Residue replacements in a minibinder against a Bacteroidales sigma factor

The target is an RNA polymerase ECF-type sigma factor from Bacteroidales.

Target sequence: MEDLEREMLLIAQGNELAFNSFMNRYMDGLYYHSYGILYNKEMAEEIVSDVFLEVWKNRKKIVEVENMKAWLNTLVYRKSISYLRKEKKRHLDVSMDEMTQFCFPVTETPADHMISVEEMRSLQLAIEALPPKCKHVFFLAKIERVPYQQIAEMLDISLATVNYHIGFAMTTLKKKLKHG

Starting binder sequence: MLEPFADDPVMRRFAERLEARPDVDFSTSEGYRAARRELAEVLREYPGVEPNREGRGRADYVYIMVAARR

Backbone model:
Amino acid sequence: MEDLEREMLLIAQGNELAFNSFMNRYMDGLYYHSYGILYNKEMAEEIVSDVFLEVWKNRKKIVEVENMKAWLNTLVYRKSISYLRKEKKRHLDVSMDEMTQFCFPVTETPADHMISVEEMRSLQLAIEALPPKCKHVFFLAKIERVPYQQIAEMLDISLATVNYHIGFAMTTLKKKLKHG
Amino acid sequence: MLEPFADDPVMRRFAERLEARPDVDFSTSEGYRAARRELAEVLREYPGVEPNREGRGRADYVYIMVAARR
Repeated sequence: MEDLEREMLLIAQGNELAFNSFMNRYMDGLYYHSYGILYNKEMAEEIVSDVFLEVWKNRKKIVEVENMKAWLNTLVYRKSISYLRKEKKRHLDVSMDEMTQFCFPVTETPADHMISVEEMRSLQLAIEALPPKCKHVFFLAKIERVPYQQIAEMLDISLATVNYHIGFAMTTLKKKLKHG
Repeated sequence: MLEPFADDPVMRRFAERLEARPDVDFSTSEGYRAARRELAEVLREYPGVEPNREGRGRADYVYIMVAARR
């Protein structure tokens, strides 16, 4: 905790080594978030780079950030949704939810050391079968560890709706593992 | 050029190629894609180098520092 606060102070002062360490800490989670929304590797990479460029340009304000994962994931979400809206606008005839799919990363499936290969496979399939908004909320809460209130603010949904999605996901996954 | 990669000749070469393009605004989408093309050219000069190895953002870091200095 104190080491992360020192890193933020160094970044605010223009320390490039601290910024490189910061990038490496958060890059993969942000990539998976954007890729989950866009299902496009090149665009997800570009969006993540653009987020870090914005962070560096405004580095003096980094010490004011209360929850780094929540802040960075909000930036990634907004930029990814903006891109998705531009793609849908070009087609013009489709009135659709901005995000109708979310691709959950296989390598980020949450499990402890005691799970077999077969159990891991079953868990991955069960997560993939979750409704898209449920998968997205589950990713933010359980993989990126974003607090529920900040997920609610990010996605413009109620805290009750966030709790519903997590409850549904946990119940569904428990049922699938009991029978597997 | 850049402190984290002072001894990395591949990243130094990449930075040199980007700095040779002062007319490009690397902060734009087109500029980002131009930087990716420059990286591809550098990698042809250094076969076997993996810039995206295991979550390391070496090339991304170089790009960001050059883009931010403009």

All structures and outcomes here are computational predictions, untested by experiment.

1. The first step makes the replacement R33Y in the starting design, which is the initial baseline. R33, in the binder's second helix, only grazes target M43 and E46. If tyrosine is introduced, the predicted verdict for binding is severe impairment, and the baseline stands. The variant cannot be placed reliably on the target. One possibility is that a positive charge near target E46 matters more than the slight contact suggests.

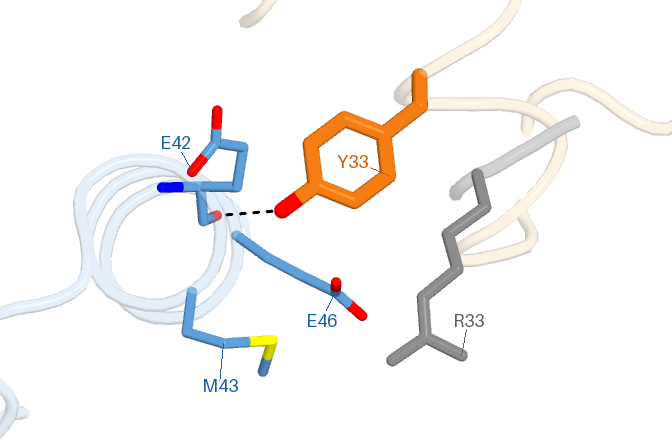
R33Y beside target E42, M43 and E46, with the old side chain in gray, the new one in orange and target residues in blue. Only one of the repeated predictions is pictured each time, with dashes for its possible hydrogen bonds; only those that persist from model to model count as bonds in the text.

2. I64Y alters a third-helix residue that rests against target F19, M23, F52 and L53. Modelled with the target, the variant is seemingly a much weaker binder, and it is dropped. No dependable binding geometry emerges. Tyrosine is probably too bulky for this hydrophobic patch.

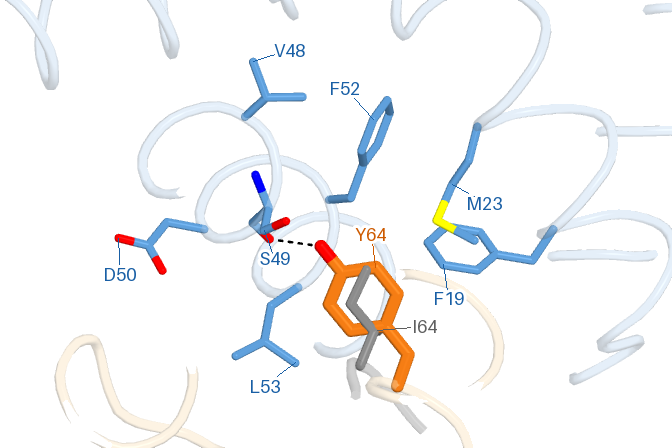
I64Y among target F19, M23, F52 and L53.

3. R56W and A67L enter the third helix together. R56 has no consistent target partner, while A67 lies against target L53. The predicted binding outcome, relative to the baseline, is a loss, and neither is kept. The variant's position on the target is uncertain. Either larger side chain might crowd the interface, but their effects cannot be separated.

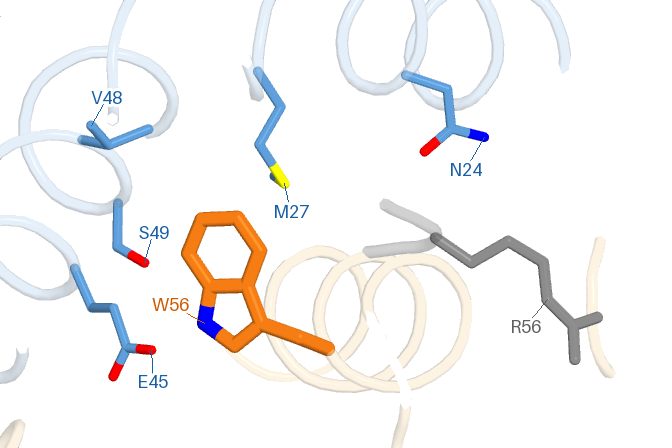
R56W, overlaid on the earlier design's pose, near target M27, E45 and S49.

4. E3Q changes a loop residue that brushes target E16 and L17, and I64T changes the isoleucine seated on target F19, M23, F52 and L53. From what the model says, the pair likely diminishes binding, so it is set aside. Q3 makes no lasting contact, and T64 retains only target L53. A small polar residue plausibly covers the hydrophobic patch poorly, although E3Q may contribute.

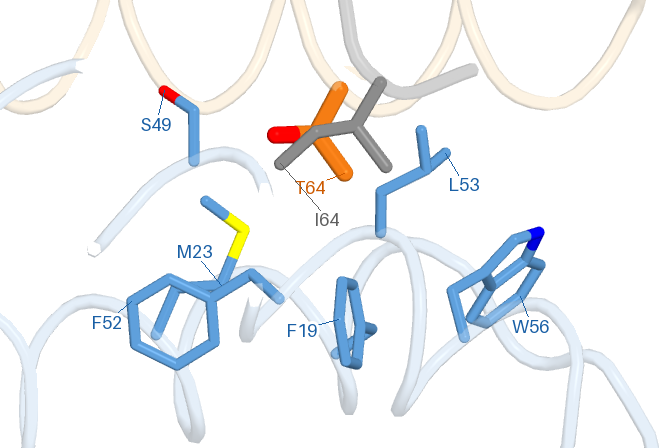
I64T facing target F19, M23, F52 and L53.

5. F5Y is combined with G55L. Loop residue F5 lightly touches target N20, and G55, in the third helix, has no regular target contact. This variant may well bind far more tightly than the baseline, according to the prediction, and it becomes the new baseline. Y5 lies against target N20 and hydrogen bonds to it, and binder P4 now meets N20 too. L55 still has no regular partner. The added hydroxyl suits the asparagine amide and offers a likely explanation, though this step alone cannot divide the credit.

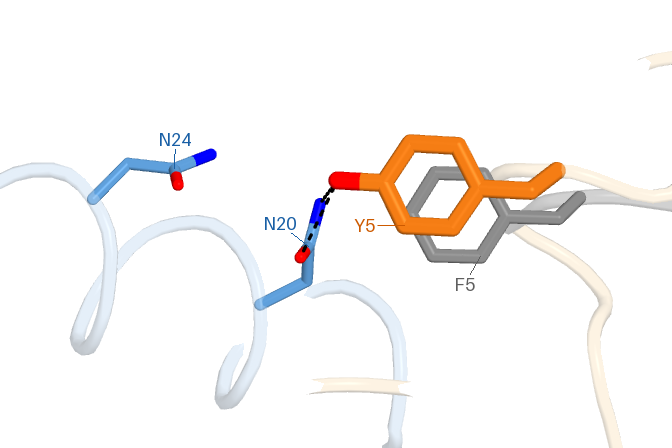
F5Y next to target N20 and N24.

6. Y5F removes the hydroxyl from the tyrosine bonded to target N20, leaving binder L55 in place. If phenylalanine is restored, binding is expected to be impaired, so Y5 stays. F5 again makes only a glancing contact with N20. This isolates a contribution from the hydroxyl, presumably through its hydrogen bond, without excluding one from L55.

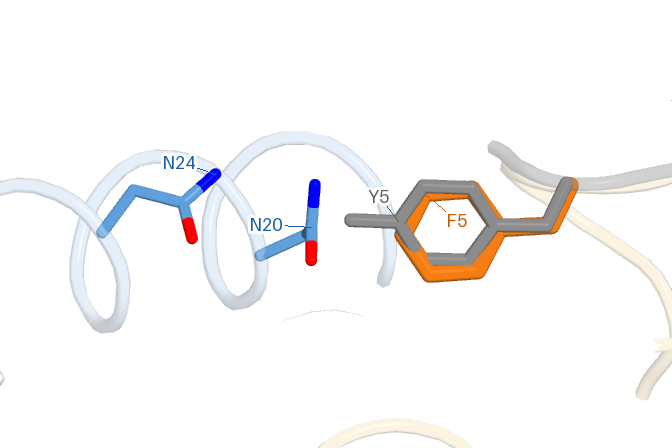
Y5F next to target N20 and N24.

7. Y32K replaces a ring in the binder's second helix that lies across target E46 and S49. The modelled variant appears to be a far weaker binder and is discarded. K32 stays against target E46 and forms salt bridges with E46 and D50. However, binder R33 loses the salt bridge it makes with E46 in the baseline, and binder A67 leaves target L53. Lysine may compete with R33 for the same acid while giving up the ring's broad surface.

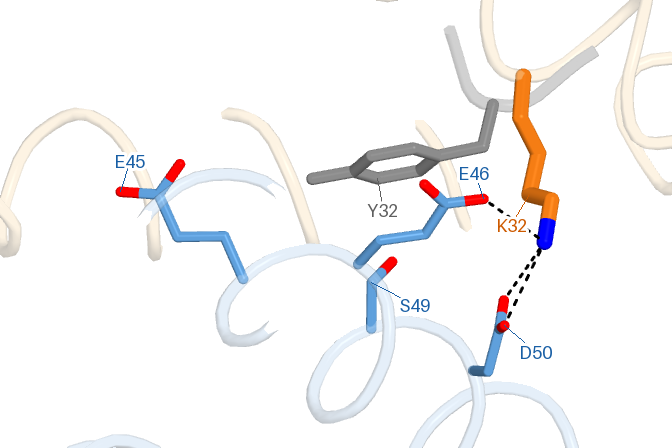
Binder Y32K with target E45, E46, S49 and D50.

8. M1Y and A67Q are made together. M1 skims target E16, and A67 sits against target L53. Compared with the baseline, the computed outcome for binding is a large loss, and both are rejected. Y1 and Q67 keep the same partners, while binder D60 loses contact with target M27. These small differences do not explain so large an effect.

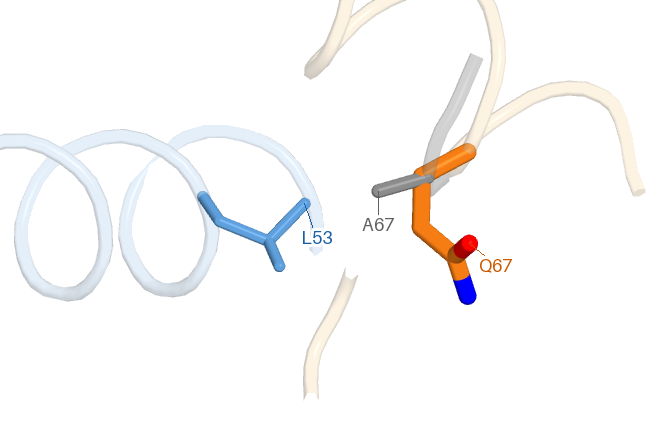
A67Q beside target L53.

9. S27F enlarges a binder loop residue that just reaches target L53 and K57. The model indicates that this likely reduces binding, and serine is retained. F27 settles against both residues, and binder R53 gains contact with target Y31. Meanwhile, binder D60 loses its hydrogen bond to target S49, and binder Y63 and A67 part from target S49 and L53, respectively. The ring may gain its contacts by unseating the third helix.

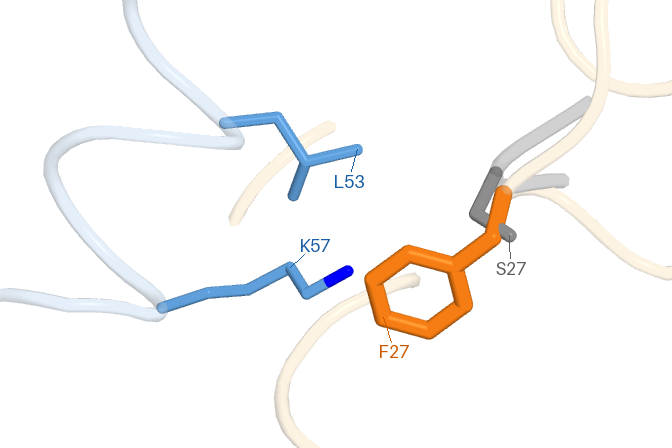
S27F with target L53 and K57.

10. I64F puts an aromatic ring where the baseline's isoleucine touches target M23, F52 and L53. On its own, this replacement is predicted to make binding much less tight, and it is not adopted. The variant has no trustworthy placement. Since phenylalanine fares like tyrosine, size or shape is a likelier obstacle than the hydroxyl.

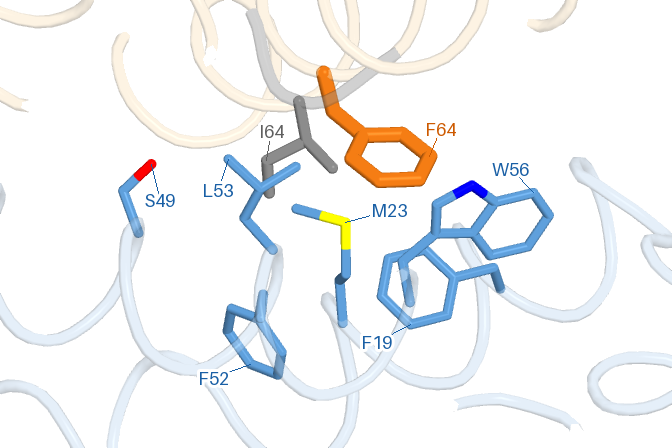
I64F among target F19, M23, F52, L53 and W56.

11. A68R lengthens a third-helix residue in faint contact with target L53, W56 and K57. If arginine is introduced here, the predicted verdict is strongly impaired binding, so alanine remains. No reliable complex is obtained. A long cation may lack room here and could be repelled by target K57.

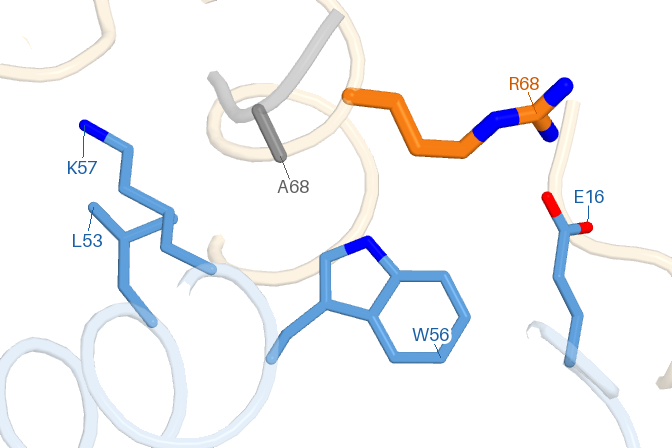
A68R, overlaid on the earlier design's pose, near target E16, L53, W56 and K57.

12. R56Y accompanies I64E. In this baseline, R56 lies against target E45 and forms a salt bridge with it, while I64 contacts target M23, F52 and L53. As modelled, the double variant seems a far weaker binder and is abandoned. Its binding geometry is unresolved. Removing a charge pair and pushing a carboxylate into a hydrophobic patch are both plausible causes.

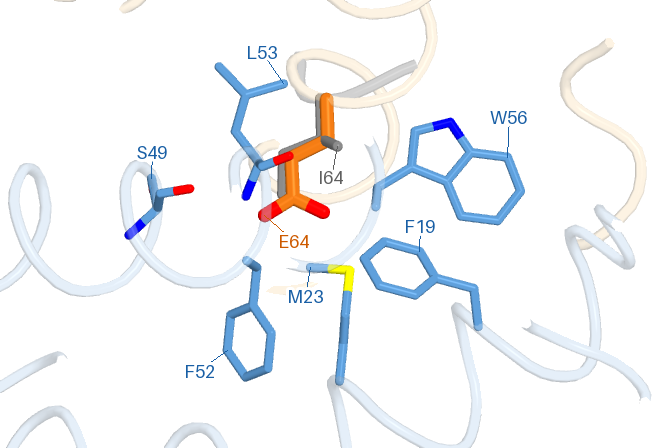
I64E, overlaid on the earlier design's pose, among target F19, M23, F52 and L53.

13. R36A and Y61Q alter the second and third helices. R36 forms a salt bridge with target E45, and Y61 covers target E16, N20 and M23. Against the baseline, the predicted result is a large loss of binding, and neither is carried forward. A36 has no stable partner. Q61 touches target M23 and hydrogen bonds to target N24 and the N20 backbone. Binder I64 and A68 gain contacts, but binder Y5, R53 and D60 no longer rest on target N20, D28 and M27, respectively. The new hydrogen bonds apparently cannot offset the combined removal of a salt bridge and an aromatic surface.

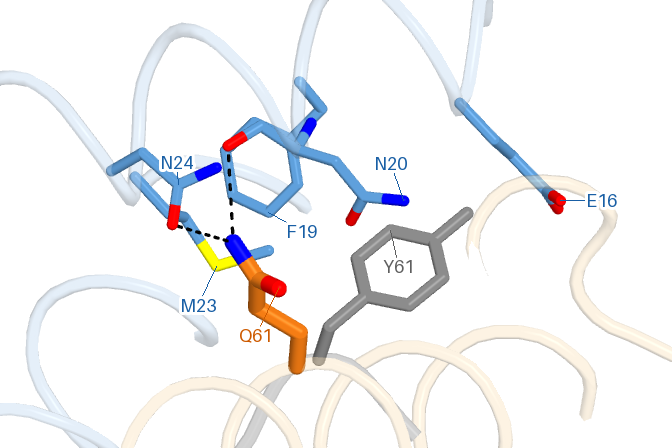
Y61Q with target E16, N20, M23 and N24.

14. G57H and M65R both fall in the third helix. G57 grazes target M23 and M27, and M65 lies against target E16, F19 and W56. By the model's account, the pair likely weakens binding, and the baseline is unchanged. H57 touches target M27 and hydrogen bonds to target N24 and D28. R65 adds a salt bridge to its contact with target E16 but leaves F19 and W56. Uncovering those aromatic residues may cost more than the polar contacts return, though neither replacement is tested alone.

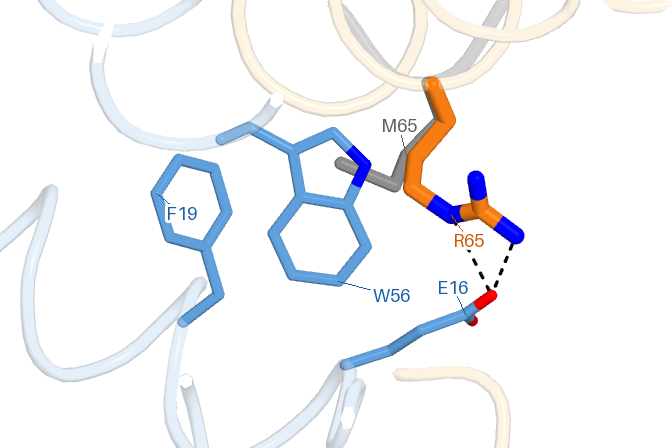
M65R beside target E16, F19 and W56.

15. Y63R replaces a third-helix tyrosine that leans on target S49. Taken alone, the variant may well bind more tightly than the baseline in the prediction, and it is carried forward. R63 hydrogen bonds to target S49 and forms a salt bridge with target D50. Binder D60 trades contact with target M27 for S49, and binder A67 leaves target L53. Arginine probably suits this site because it can pair with both a hydroxyl and the neighbouring carboxylate.

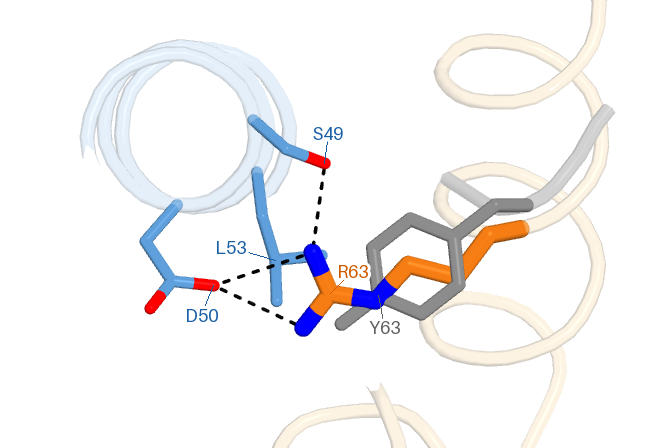
Y63R with target S49, D50 and L53.

16. I64V trims one carbon from a residue that now touches target F19, M23, F52, L53 and W56. If valine is introduced, the expected verdict for binding is essentially no change, and the baseline keeps isoleucine. V64 retains all these partners except M23. Binder D60 and A67 regain target M27 and L53, respectively. Binder Y61 shifts its hydrogen bond from the backbone of target E16 to the side chain, and binder R53 loses one to target Y32. A branched aliphatic residue of similar size appears sufficient.

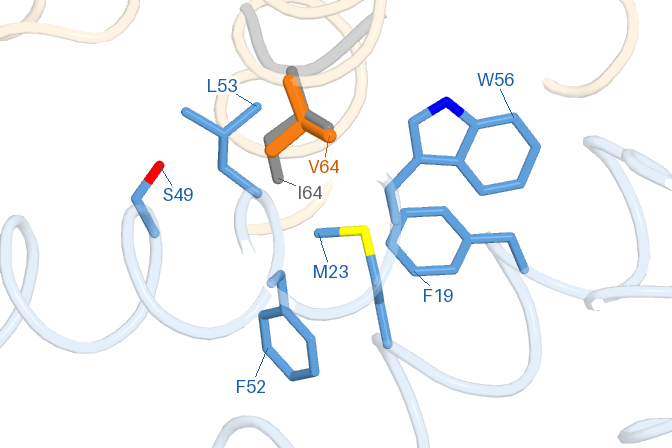
I64V among target F19, M23, F52, L53 and W56.

The best design is that of step 15. It carries F5Y, G55L and Y63R and is predicted to bind far better than the starting design, with a confidently modelled interface.

Final binder sequence: MLEPYADDPVMRRFAERLEARPDVDFSTSEGYRAARRELAEVLREYPGVEPNRELRGRADYVRIMVAARR

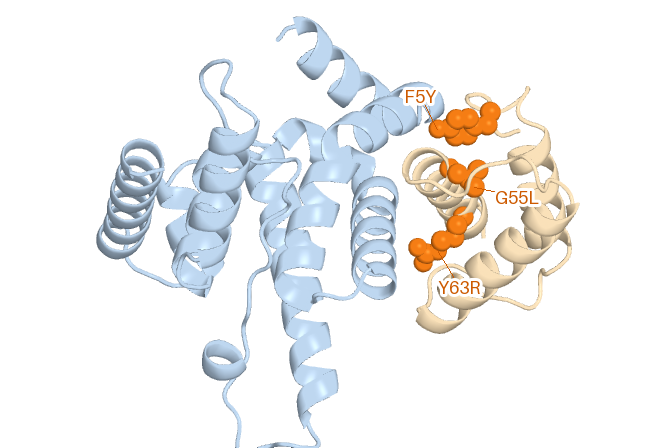
The final complex, with the target in pale blue, the binder in pale orange and side chains that differ from the start as orange spheres.

The predictions favor a closely fitted hydrophobic centre on the binder's third helix. Position 64 does best with isoleucine or valine against target F19, F52, L53 and W56. Binder Y61 and M65 extend that cover, and their replacement scores poorly, although only in paired changes. Alanine is preferred to arginine at binder position 68.

Around this centre, the predictions favor specific polar partners: tyrosine at binder position 5 for target N20, and arginine at 63 for target S49 and D50. The acidic target residues E45 and E46 are met by binder R33, R36 and R56, a hydrogen bond from S29 and the ring of Y32. Leucine at binder position 55 is retained without a demonstrated role.

The same predictions argue against aromatic residues at binder position 64 and, less directly, polar or charged ones. They also disfavor phenylalanine at 27 and possibly larger residues at 67. New contacts alone are a poor guide, since several variants that add salt bridges or hydrogen bonds while displacing existing contacts are predicted to bind less well.